Student: The target is a class II flagellar assembly regulator from Rhizobiaceae, and the binder is a nanobody.

Target sequence: MQGSVMQETGSAPERTGMDIVNELIVALVTASNDVETLERQDARRLIEAAIRQIGDLQAQQGVGDDGAATALERVASDLERLTPDALQRELRHGADILRRLQPTIDPEPVLPAHQPDGGDGGNY

Starting nanobody: EVQLVESGGGLVQAGGSLRLSCAASGFRFKYASVYWYRQAPGKEREWVAAIDLLGTTQYADSVKGRFTISRDNSKNTVYLQMNSLKPEDTAVYYCNVFVFGLDGYSEEYWGQGTQVTVSS

Predicted starting complex, target first:
Amino acid sequence: MQGSVMQETGSAPERTGMDIVNELIVALVTASNDVETLERQDARRLIEAAIRQIGDLQAQQGVGDDGAATALERVASDLERLTPDALQRELRHGADILRRLQPTIDPEPVLPAHQPDGGDGGNY
Amino acid sequence: EVQLVESGGGLVQAGGSLRLSCAASGFRFKYASVYWYRQAPGKEREWVAAIDLLGTTQYADSVKGRFTISRDNSKNTVYLQMNSLKPEDTAVYYCNVFVFGLDGYSEEYWGQGTQVTVSS
């Protein structure tokens, strides 16, 4: 896509499946820090995205353990009834699951700035 | 409904400055990475700048040092400050986001664009 375009025309950062998962992890953590003002629609979007991405990662890895996705489906069903503290914990939990399911990539390089960690109970 | 509205374009002399705005509704920029693209007549759309959720910025080589992307989450608005403008910066500028949808997938959205014209 570079008819007369030269080296000056930069390409956008590629948006790969791993970049989508990384972005979702950051979004879940950010939302968890905003639970008092987080709109229900945004919370639902992020939880549903987490359920989808967890399932996709498990399928890619050939693992059949979908207990993590099932747990988040229950969170989505109860979303309107969660206290802010519970919502915070569940958003962070979703981020932690996604982090554990990410394949080992970057075999060597300096990683981008890492995400703030919310502590991890080791659910998987 | 997710919508993006760009503004701030206009006619400016070479060497001048403009600040573009992209205002969002239906979602919060706080939870998304935001991109600026531009399209000159007869050319394909090209990426200009990006800002992620943490505020990390990236720029196309052709605009580094002249353009600055920033985000004001309290106003749900992203800006592109364009300094030292050149005639080759003449284009329609678009903001672009991917928003997580209720089906669990990212959905792409574009604004209508704002025209920037740089005269010599």
């Amino acid at each position: 896509m570079q008819g007369s375009v030269m080296q000056e025309t930069g390409s956008a950062p590629e948006r790969t499946g791993m970049d989508i998962v990384n972005e979702l992890i950051v979004a879940l953590v950010t939302a968890s820090n905003d639970v008092e003002t987080l709109e229900r629609q945004d919370a639902r979007r992020l939880i549903e995205a987490a359920i989808r991405q967890i399932g996709d990662l498990q399928a890619q890895q050939g693992v059949g353990d979908d207990g993590a996705a099932t747990a988040l489906e229950r969170v989505a069903s109860d979303l309107e009834r969660l206290t802010p503290d519970a919502l915070q914990r569940e958003l962070r939990h979703g981020a932690d699951i996604l982090r554990r399911l990410q394949p080992t990539i970057d075999p060597e390089p300096v990683l981008p700035a890492h995400q703030p960690d919310g502590g991890d109970g080791g659910n998987y | 409904e997710v919508q993006l509205v760009e503004s701030g374009g206009g006619l400016v002399q070479a060497g001048g400055s403009l600040r573009l705005s992209c205002a969002a509704s239906g979602f919060r920029f706080k939870y998304a990475s935001v991109y600026w693209y531009r399209q000159a007549p007869g050319k394909e759309r090209e990426w200009v700048a990006a800002i992620d959720l943490l505020g990390t910025t990236q720029y196309a080589d052709s605009v580094k040092g002249r353009f600055t992307i920033s985000r004001d989450n309290s106003k749900n608005t992203v800006y592109l400050q364009m300094n030292s403008l050149k005639p080759e910066d003449t284009a329609v500028y678009y903001c672009n986001v991917f928003v997580f949808g209720l089906d669990g997938y990212s959905e792409e959205y574009w604004g209508q664009g704002t025209q920037v014209t740089v005269s010599s």

Where do they meet?

Tutor: Mostly on two helical stretches of the target, around Ile20 to Ala31 and Gln41 to Arg52, plus nearby loops. Hydrophobic target residues such as Leu24 and Val26 lie among charged ones, including Glu23, Asp34 and Arg45. Every structure and binding effect we discuss is computed, not measured. Numbering is sequential along each chain and follows no antibody scheme. Each variant carries substitutions in the template, the best nanobody so far.

Student: Could Arg28Leu/Ala32Ile/Leu53Lys/Phe100Arg boost affinity for the target?

Tutor: No, predicted binding falls sharply, with no reliable placement of the nanobody. In the template, CDR2 Leu53 rests on target Glu23, Val26 and Ala27, and CDR3 Phe100 on target Ile20, Leu24 and Ala49, while the two CDR1 positions contribute little contact. Putting charges on those mostly nonpolar patches is plausibly costly, though no substitution is isolated.

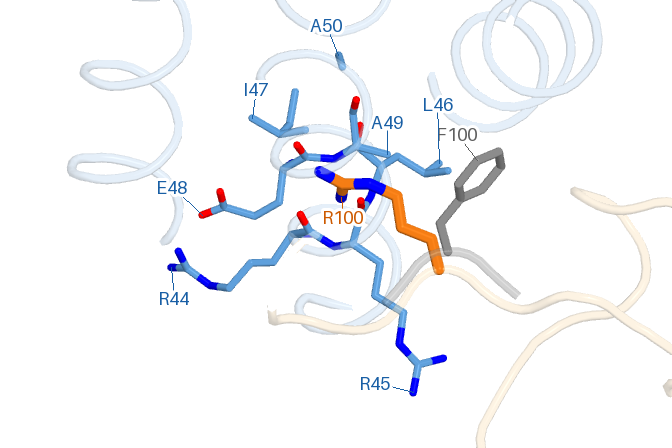
Phe100Arg laid onto the earlier pose, with the old side chain gray, the new one orange and target residues Arg44 to Ala50 blue. Only one of the repeated predictions is pictured each time, with dashes for its possible hydrogen bonds; the description keeps to bonds found in a majority of the models.

Student: Quick check on Leu54Ile: gain, loss, or wash?

Tutor: A predicted wash, so the template stays. CDR2 Leu54 lies against target Val26, which isoleucine only grazes in a shifted pose. A snug fit here seems dispensable.

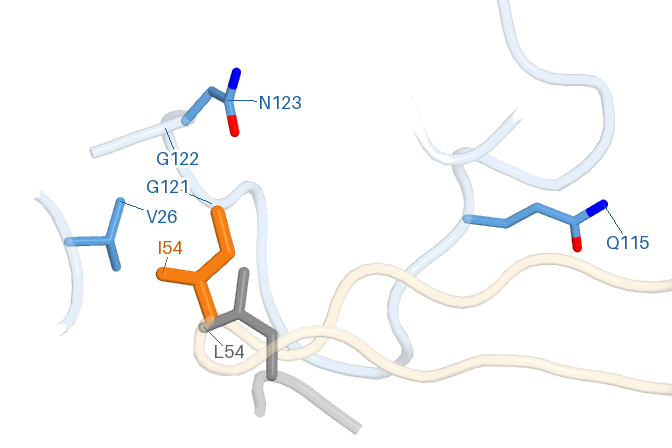
Leu54Ile with target Val26, Gln115 and Asn123.

Student: How does Gln58Leu/Leu102Lys/Gly104Thr alter recognition of the target?

Tutor: Recognition is predicted to worsen. CDR2 position 58 still meets target Pro13, and CDR3 position 104 remains marginal. Lys102, however, leaves leucine's place on target Arg44 and Arg45 for target Glu48, perhaps pushed away by like charges. The pose moves, and binder Tyr105 loses its hydrogen bond to target Arg52.

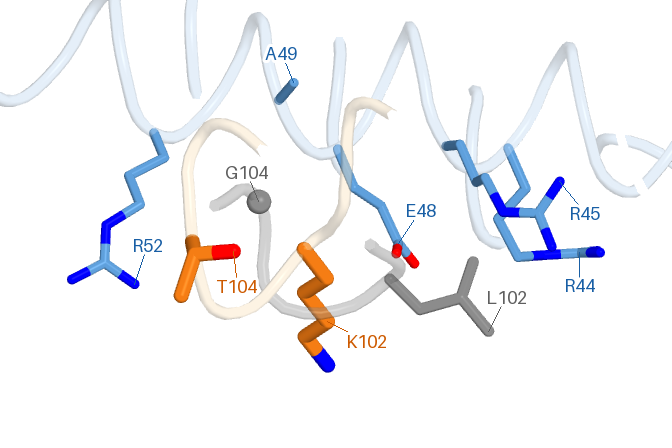
Leu102Lys/Gly104Thr with target Arg44, Arg45, Glu48 and Arg52.

Student: Does Asp103Val improve binding, or is it a liability?

Tutor: It's a liability in the model. CDR3 Asp103 only brushes target Arg52, and valine makes no lasting contact. As the pose adjusts, binder Leu102 slips off target Arg44 and binder Tyr105 loses its hydrogen bond. Aspartate may help position the loop beside this basic surface.

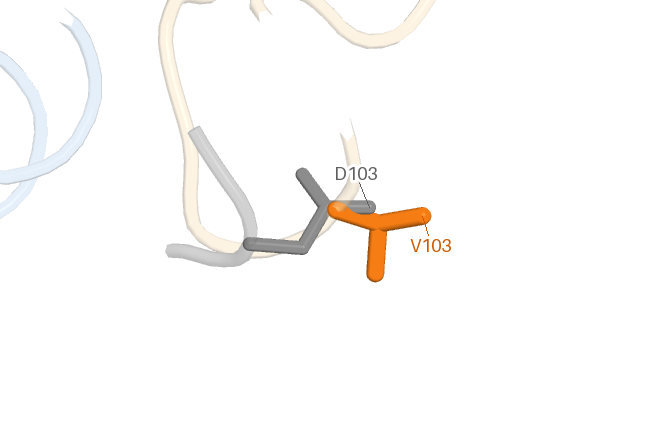
Asp103Val, with no target residue near enough to draw.

Student: Would Tyr31Arg help or hurt the interaction?

Tutor: Hurt, and badly, according to the prediction. CDR1 Tyr31 nestles against target Thr30, Ala31, Leu38 and Asp42 and hydrogen-bonds to target Asp34. With arginine, no convincing complex emerges. Despite the nearby acids, a flexible cation apparently cannot replace the broad ring and its hydroxyl.

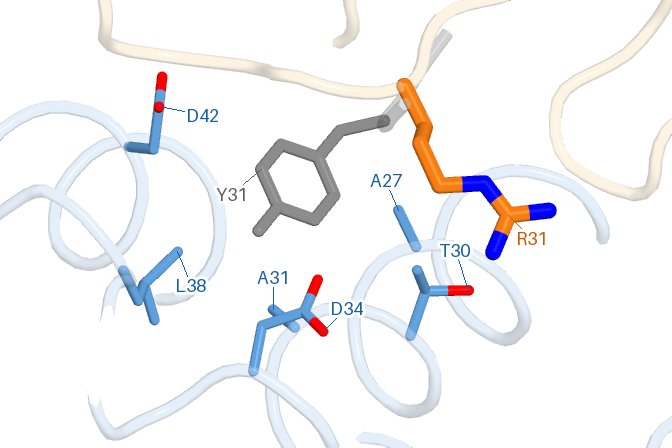
Tyr31Arg laid onto the earlier pose, with target Thr30, Ala31, Asp34, Leu38 and Asp42.

Student: Does binding get worse or better with Phe100Tyr?

Tutor: Better, most likely, and this becomes the template. The CDR3 ring keeps target Leu24 and Ala49 but trades target Ile20 for Arg45, with which it also gains a backbone hydrogen bond. Binder Leu102 now reaches target Gln41. The added hydroxyl may favor a different seating of the loop while the ring preserves hydrophobic contact.

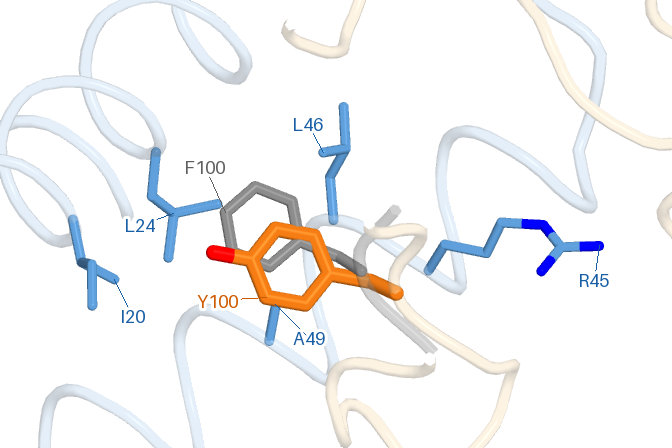
Phe100Tyr with target Ile20, Leu24, Arg45 and Ala49.

Student: Could Lys30Arg boost affinity?

Tutor: No, predicted binding stays level, and lysine remains. Either CDR1 side chain lies along target Thr30 and Asp34 and forms a salt bridge with that aspartate, so either long cation seems to serve.

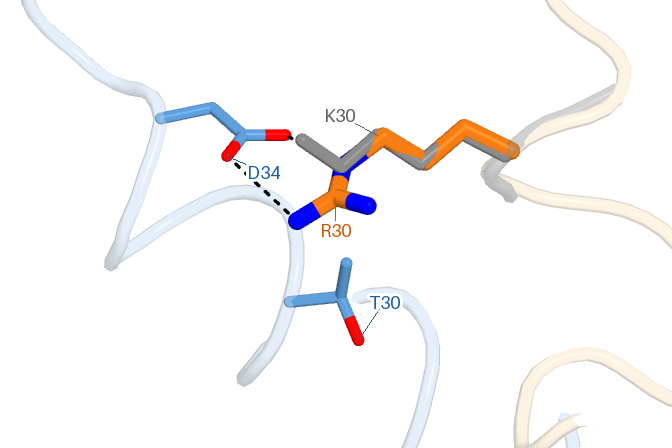
Lys30Arg with target Thr30 and Asp34.

Student: Phe27Tyr/Tyr100Met/Tyr105Arg: gain, loss, or wash?

Tutor: A large predicted loss. In CDR3, Arg105 replaces a hydrogen bond to target Arg52 with a nearby like charge. Met100 keeps the backbone bond to target Arg45 but no longer packs against it, although CDR1 Tyr27 now does. Binder Tyr31 also loses its bond to target Asp34. Repulsion and the missing ring at 100 could both contribute.

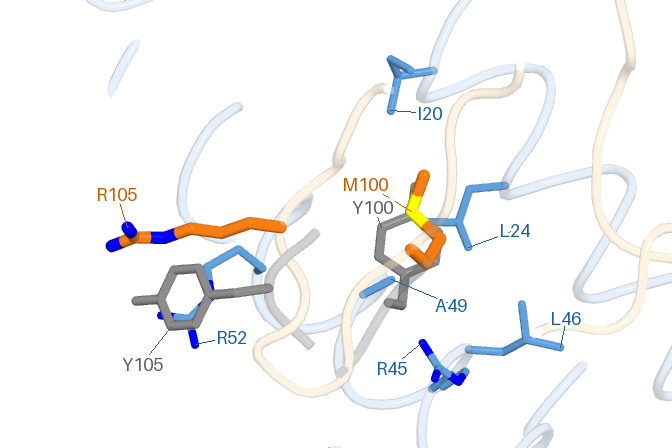
Tyr100Met/Tyr105Arg with target Leu24, Arg45, Ala49 and Arg52.

Student: How does Leu53Ile/Gly101Asp/Ser106Leu alter recognition?

Tutor: Modelled recognition improves, and all three enter the template. The contacts don't explain why. CDR2 Ile53 covers target Glu23, Val26 and Ala27 just as leucine does. In CDR3, position 101 still only skims target Arg45, and position 106 has no stable partner before or after.

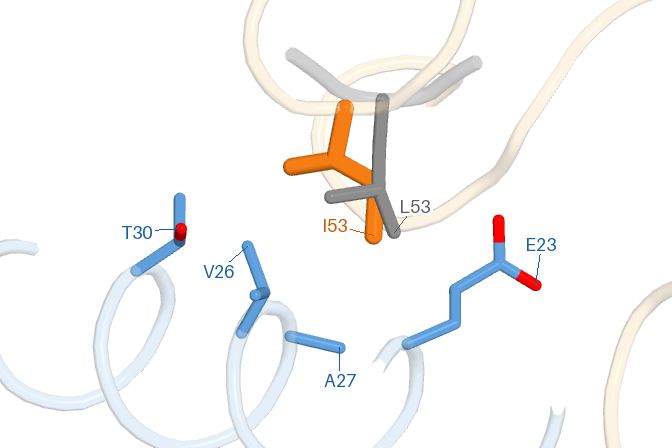
Leu53Ile with target Glu23, Val26, Ala27 and Thr30.

Student: Is Lys30Arg/Ser33Pro/Asp101Gly an improvement or a liability?

Tutor: A predicted liability. In CDR1, Arg30 keeps the salt bridge to target Asp34 but loses lysine's packing, and Pro33 gives up serine's hydrogen bond to target Glu23. Binder Ile53 also leaves that glutamate as the pose shifts. Gly101 undoes one of the previous substitutions without changing its faint contact. The blame can't be divided among the three.

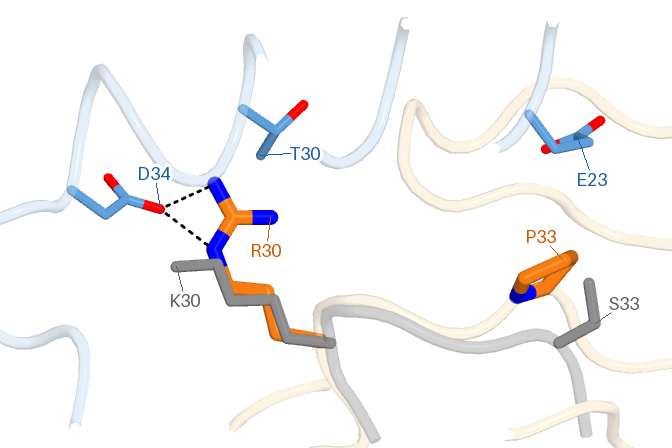
Lys30Arg/Ser33Pro with target Glu23, Thr30 and Asp34.

Student: Would Arg28Ser/Ala32Tyr/Ser33Pro/Phe98Tyr help or hurt?

Tutor: Help, by the prediction, and all four carry forward. In a shifted pose, CDR1 Ser28 swaps arginine's packing on target Asp42 for a backbone hydrogen bond, Pro33 settles against target Glu23, and binder Tyr31 adds target Leu46. Binder Tyr32 lightly meets target Arg45 and Leu46, and CDR3 Tyr98 brushes target Arg15. CDR1 may fit better as a whole. Since Ser33Pro appears in both a loss and a gain, its own worth is unresolved.

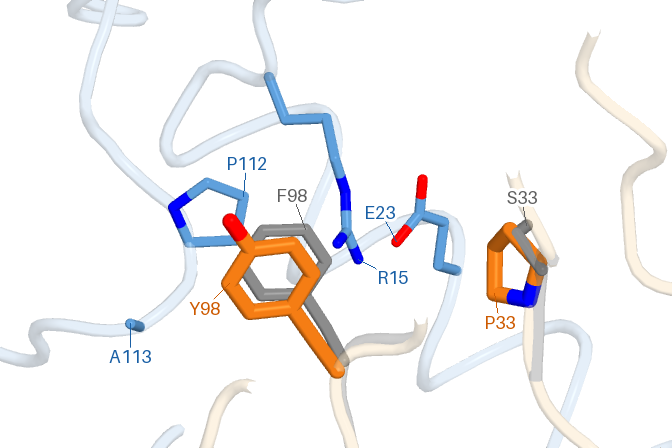
Phe98Tyr/Ser33Pro with target Arg15 and Glu23, the old binder laid onto the new pose.

Student: Does binding get worse or better with Tyr105Ala?

Tutor: Most likely neither, so the template keeps tyrosine. Alanine gives up both the packing and the hydrogen bond with target Arg52. Meanwhile the pose shifts, binder Tyr35 bonds to target Arg15, and binder Tyr98 meets target Leu111. These may compensate, which suggests that an attractive-looking contact need not be essential.

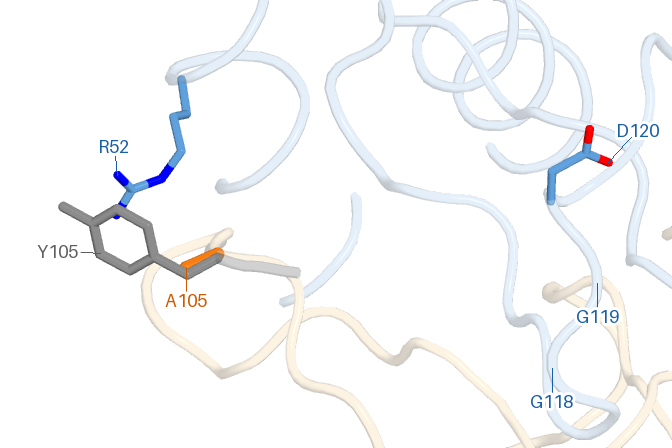
Tyr105Ala with target Arg52 and Gly118 to Asp120.

Student: Could Tyr100Trp boost affinity?

Tutor: No, computed binding stays about level, and the template is unchanged. Tryptophan retains tyrosine's contacts, including the backbone bond, and adds target Ile20 and Gln53. There appears to be room for a larger ring, but covering more surface brings no clear benefit.

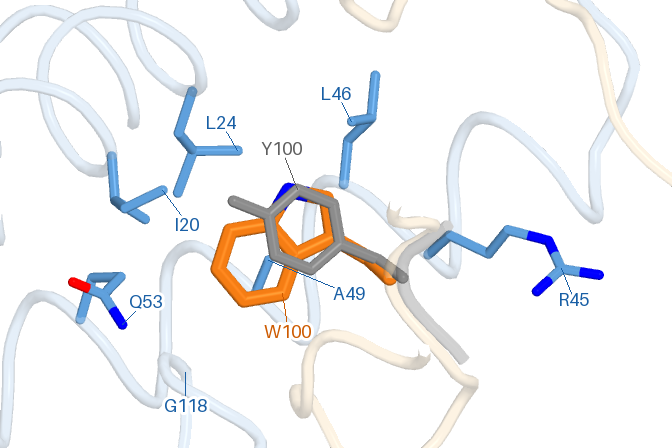
Tyr100Trp with target Ile20, Leu24, Arg45, Ala49 and Gln53.

Student: Quick check on Tyr32Glu/Ala50Leu/Tyr98Arg/Tyr105Thr: gain, loss, or wash?

Tutor: A heavy predicted loss. Binder Arg98 brings a positive charge close to target Arg15, and Glu32 loses tyrosine's light contacts. Binder Thr105 touches target Arg52 without the hydrogen bond, while Leu50, at the edge of CDR2, gains target Pro13. Binder Tyr31 also comes off target Leu46. Because alanine is tolerated at 105, repulsion at 98 or a disturbed CDR1 seems the likelier cause.

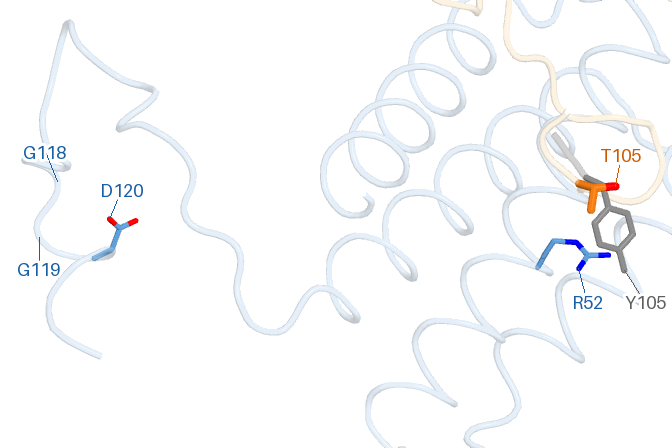
Tyr105Thr with target Arg52 and Gly118 to Asp120.

Student: How does Tyr98Asp/Val99Ser/Tyr105Phe alter recognition?

Tutor: Recognition worsens in the model. CDR3 Asp98 forms a salt bridge with target Arg15 but also sits near the like charge of target Glu23. Binder Ser99 loses valine's hold on target Arg45, and Phe105 leaves target Arg52. In the altered pose, binder Tyr100 moves its backbone bond from target Arg45 to Gln53. With both an acid and a base nearby, position 98 may suit neither charge, though neither is tested alone.

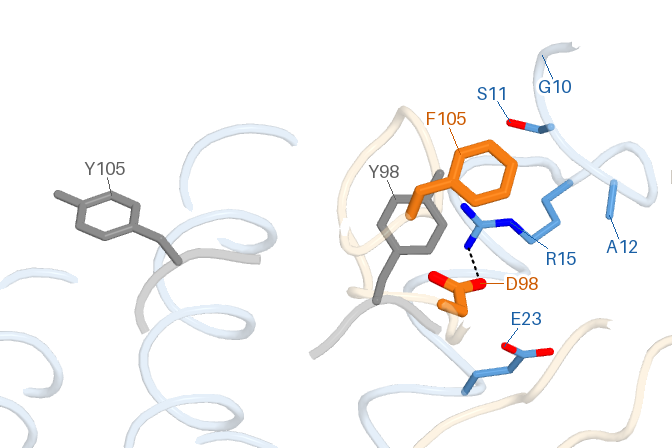
Tyr98Asp/Tyr105Phe with target Ala12, Arg15 and Glu23, the old binder laid onto the new pose.

Student: Does Tyr32Phe/Tyr98Ile/Tyr100Arg improve binding, or is it a liability?

Tutor: It's a severe predicted liability. Binder Phe32 sits more closely on target Arg45 and Leu46, and Ile98 loses only a faint contact. But binder Arg100 abandons tyrosine's packing and backbone bond, merely grazing target Ile20 and Ala49. Both variants containing Arg100 fare very poorly, consistent with a cation being unwelcome on a hydrophobic patch beside target Arg45.

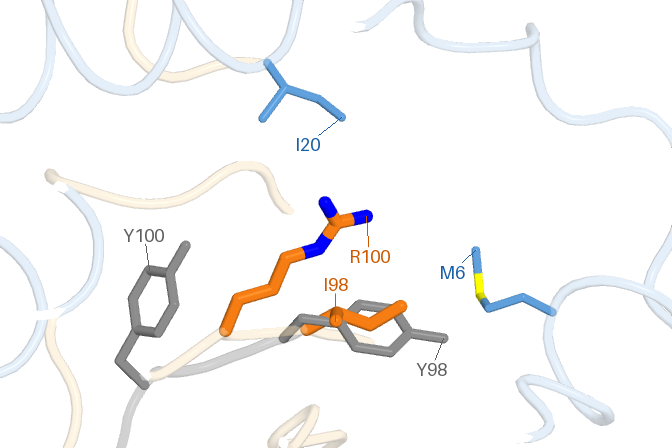
Tyr100Arg/Tyr98Ile with target Met6 and Ile20, the old binder laid onto the new pose.

Student: Would Phe27Thr/Tyr98Met/Tyr100Phe/Asp101Glu help or hurt?

Tutor: It is expected to hurt. CDR1 Thr27 turns glancing contacts into hydrogen bonds with target Asp42 and Arg45, and CDR3 Glu101 gains a salt bridge to that arginine. Binder Met98 stays marginal. Yet binder Phe100 loses its packing and backbone bond with target Arg45, and binder Leu102 leaves target Gln41. That reverses the gains of Phe100Tyr and may outweigh the new polar contacts.

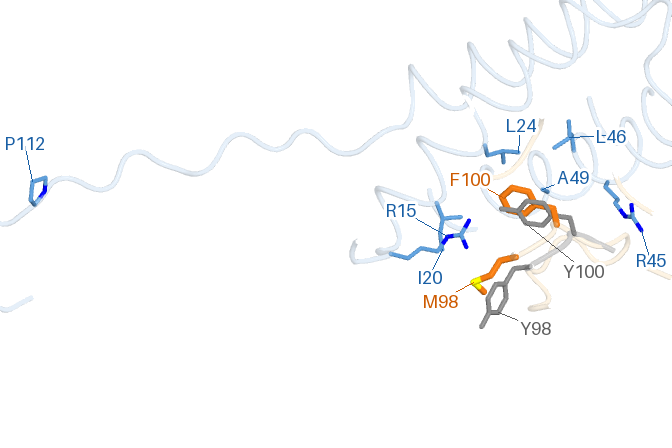
Tyr100Phe/Tyr98Met with target Arg15, Ile20, Leu24, Arg45 and Ala49.

Student: Which design comes out best overall?

Tutor: The template carrying Arg28Ser/Ala32Tyr/Ser33Pro/Leu53Ile/Phe98Tyr/Phe100Tyr/Gly101Asp/Ser106Leu. Its predicted binding is far better than the starting nanobody's, and its interface is modelled with confidence.

Final sequence: EVQLVESGGGLVQAGGSLRLSCAASGFSFKYYPVYWYRQAPGKEREWVAAIDILGTTQYADSVKGRFTISRDNSKNTVYLQMNSLKPEDTAVYYCNVYVYDLDGYLEEYWGQGTQVTVSS

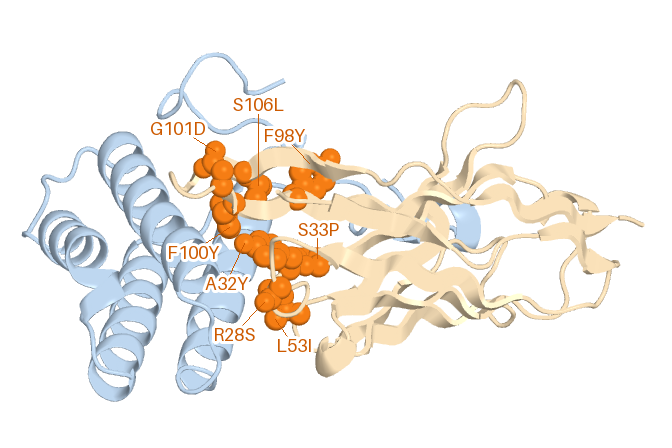
The final complex, with the target pale blue, the binder pale orange and side chains that differ from the start as orange spheres.

Student: What does this target want from a binder?

Tutor: The predictions favor two aromatic anchors. Binder Tyr31 covers target Thr30, Ala31, Leu38 and Leu46 and hydrogen-bonds to target Asp34. Binder position 100 spans target Leu24, Arg45 and Ala49, where tyrosine outperforms phenylalanine and tryptophan does about as well as tyrosine.

Around them, the favored design places a long cation at binder position 30 opposite target Asp34, and aliphatic side chains at 53 and 54 over the target helix bearing Val26. Binder Val99 lies on target Arg45, binder Leu102 on target Gln41 and Arg44, and binder Leu106 on target Ile20. The binder's Asp103 is preferred over valine, while its Tyr105 can shrink to alanine. Its Ser28, Tyr32, Pro33 and Tyr98 are supported only as a group.

The predictions argue against arginine at binder position 31. Less directly, from combined substitutions, they disfavor positive charges at 53, 100, 102 and 105, and either charge at 98. They favor keeping the aromatic anchors seated over adding salt bridges at their expense.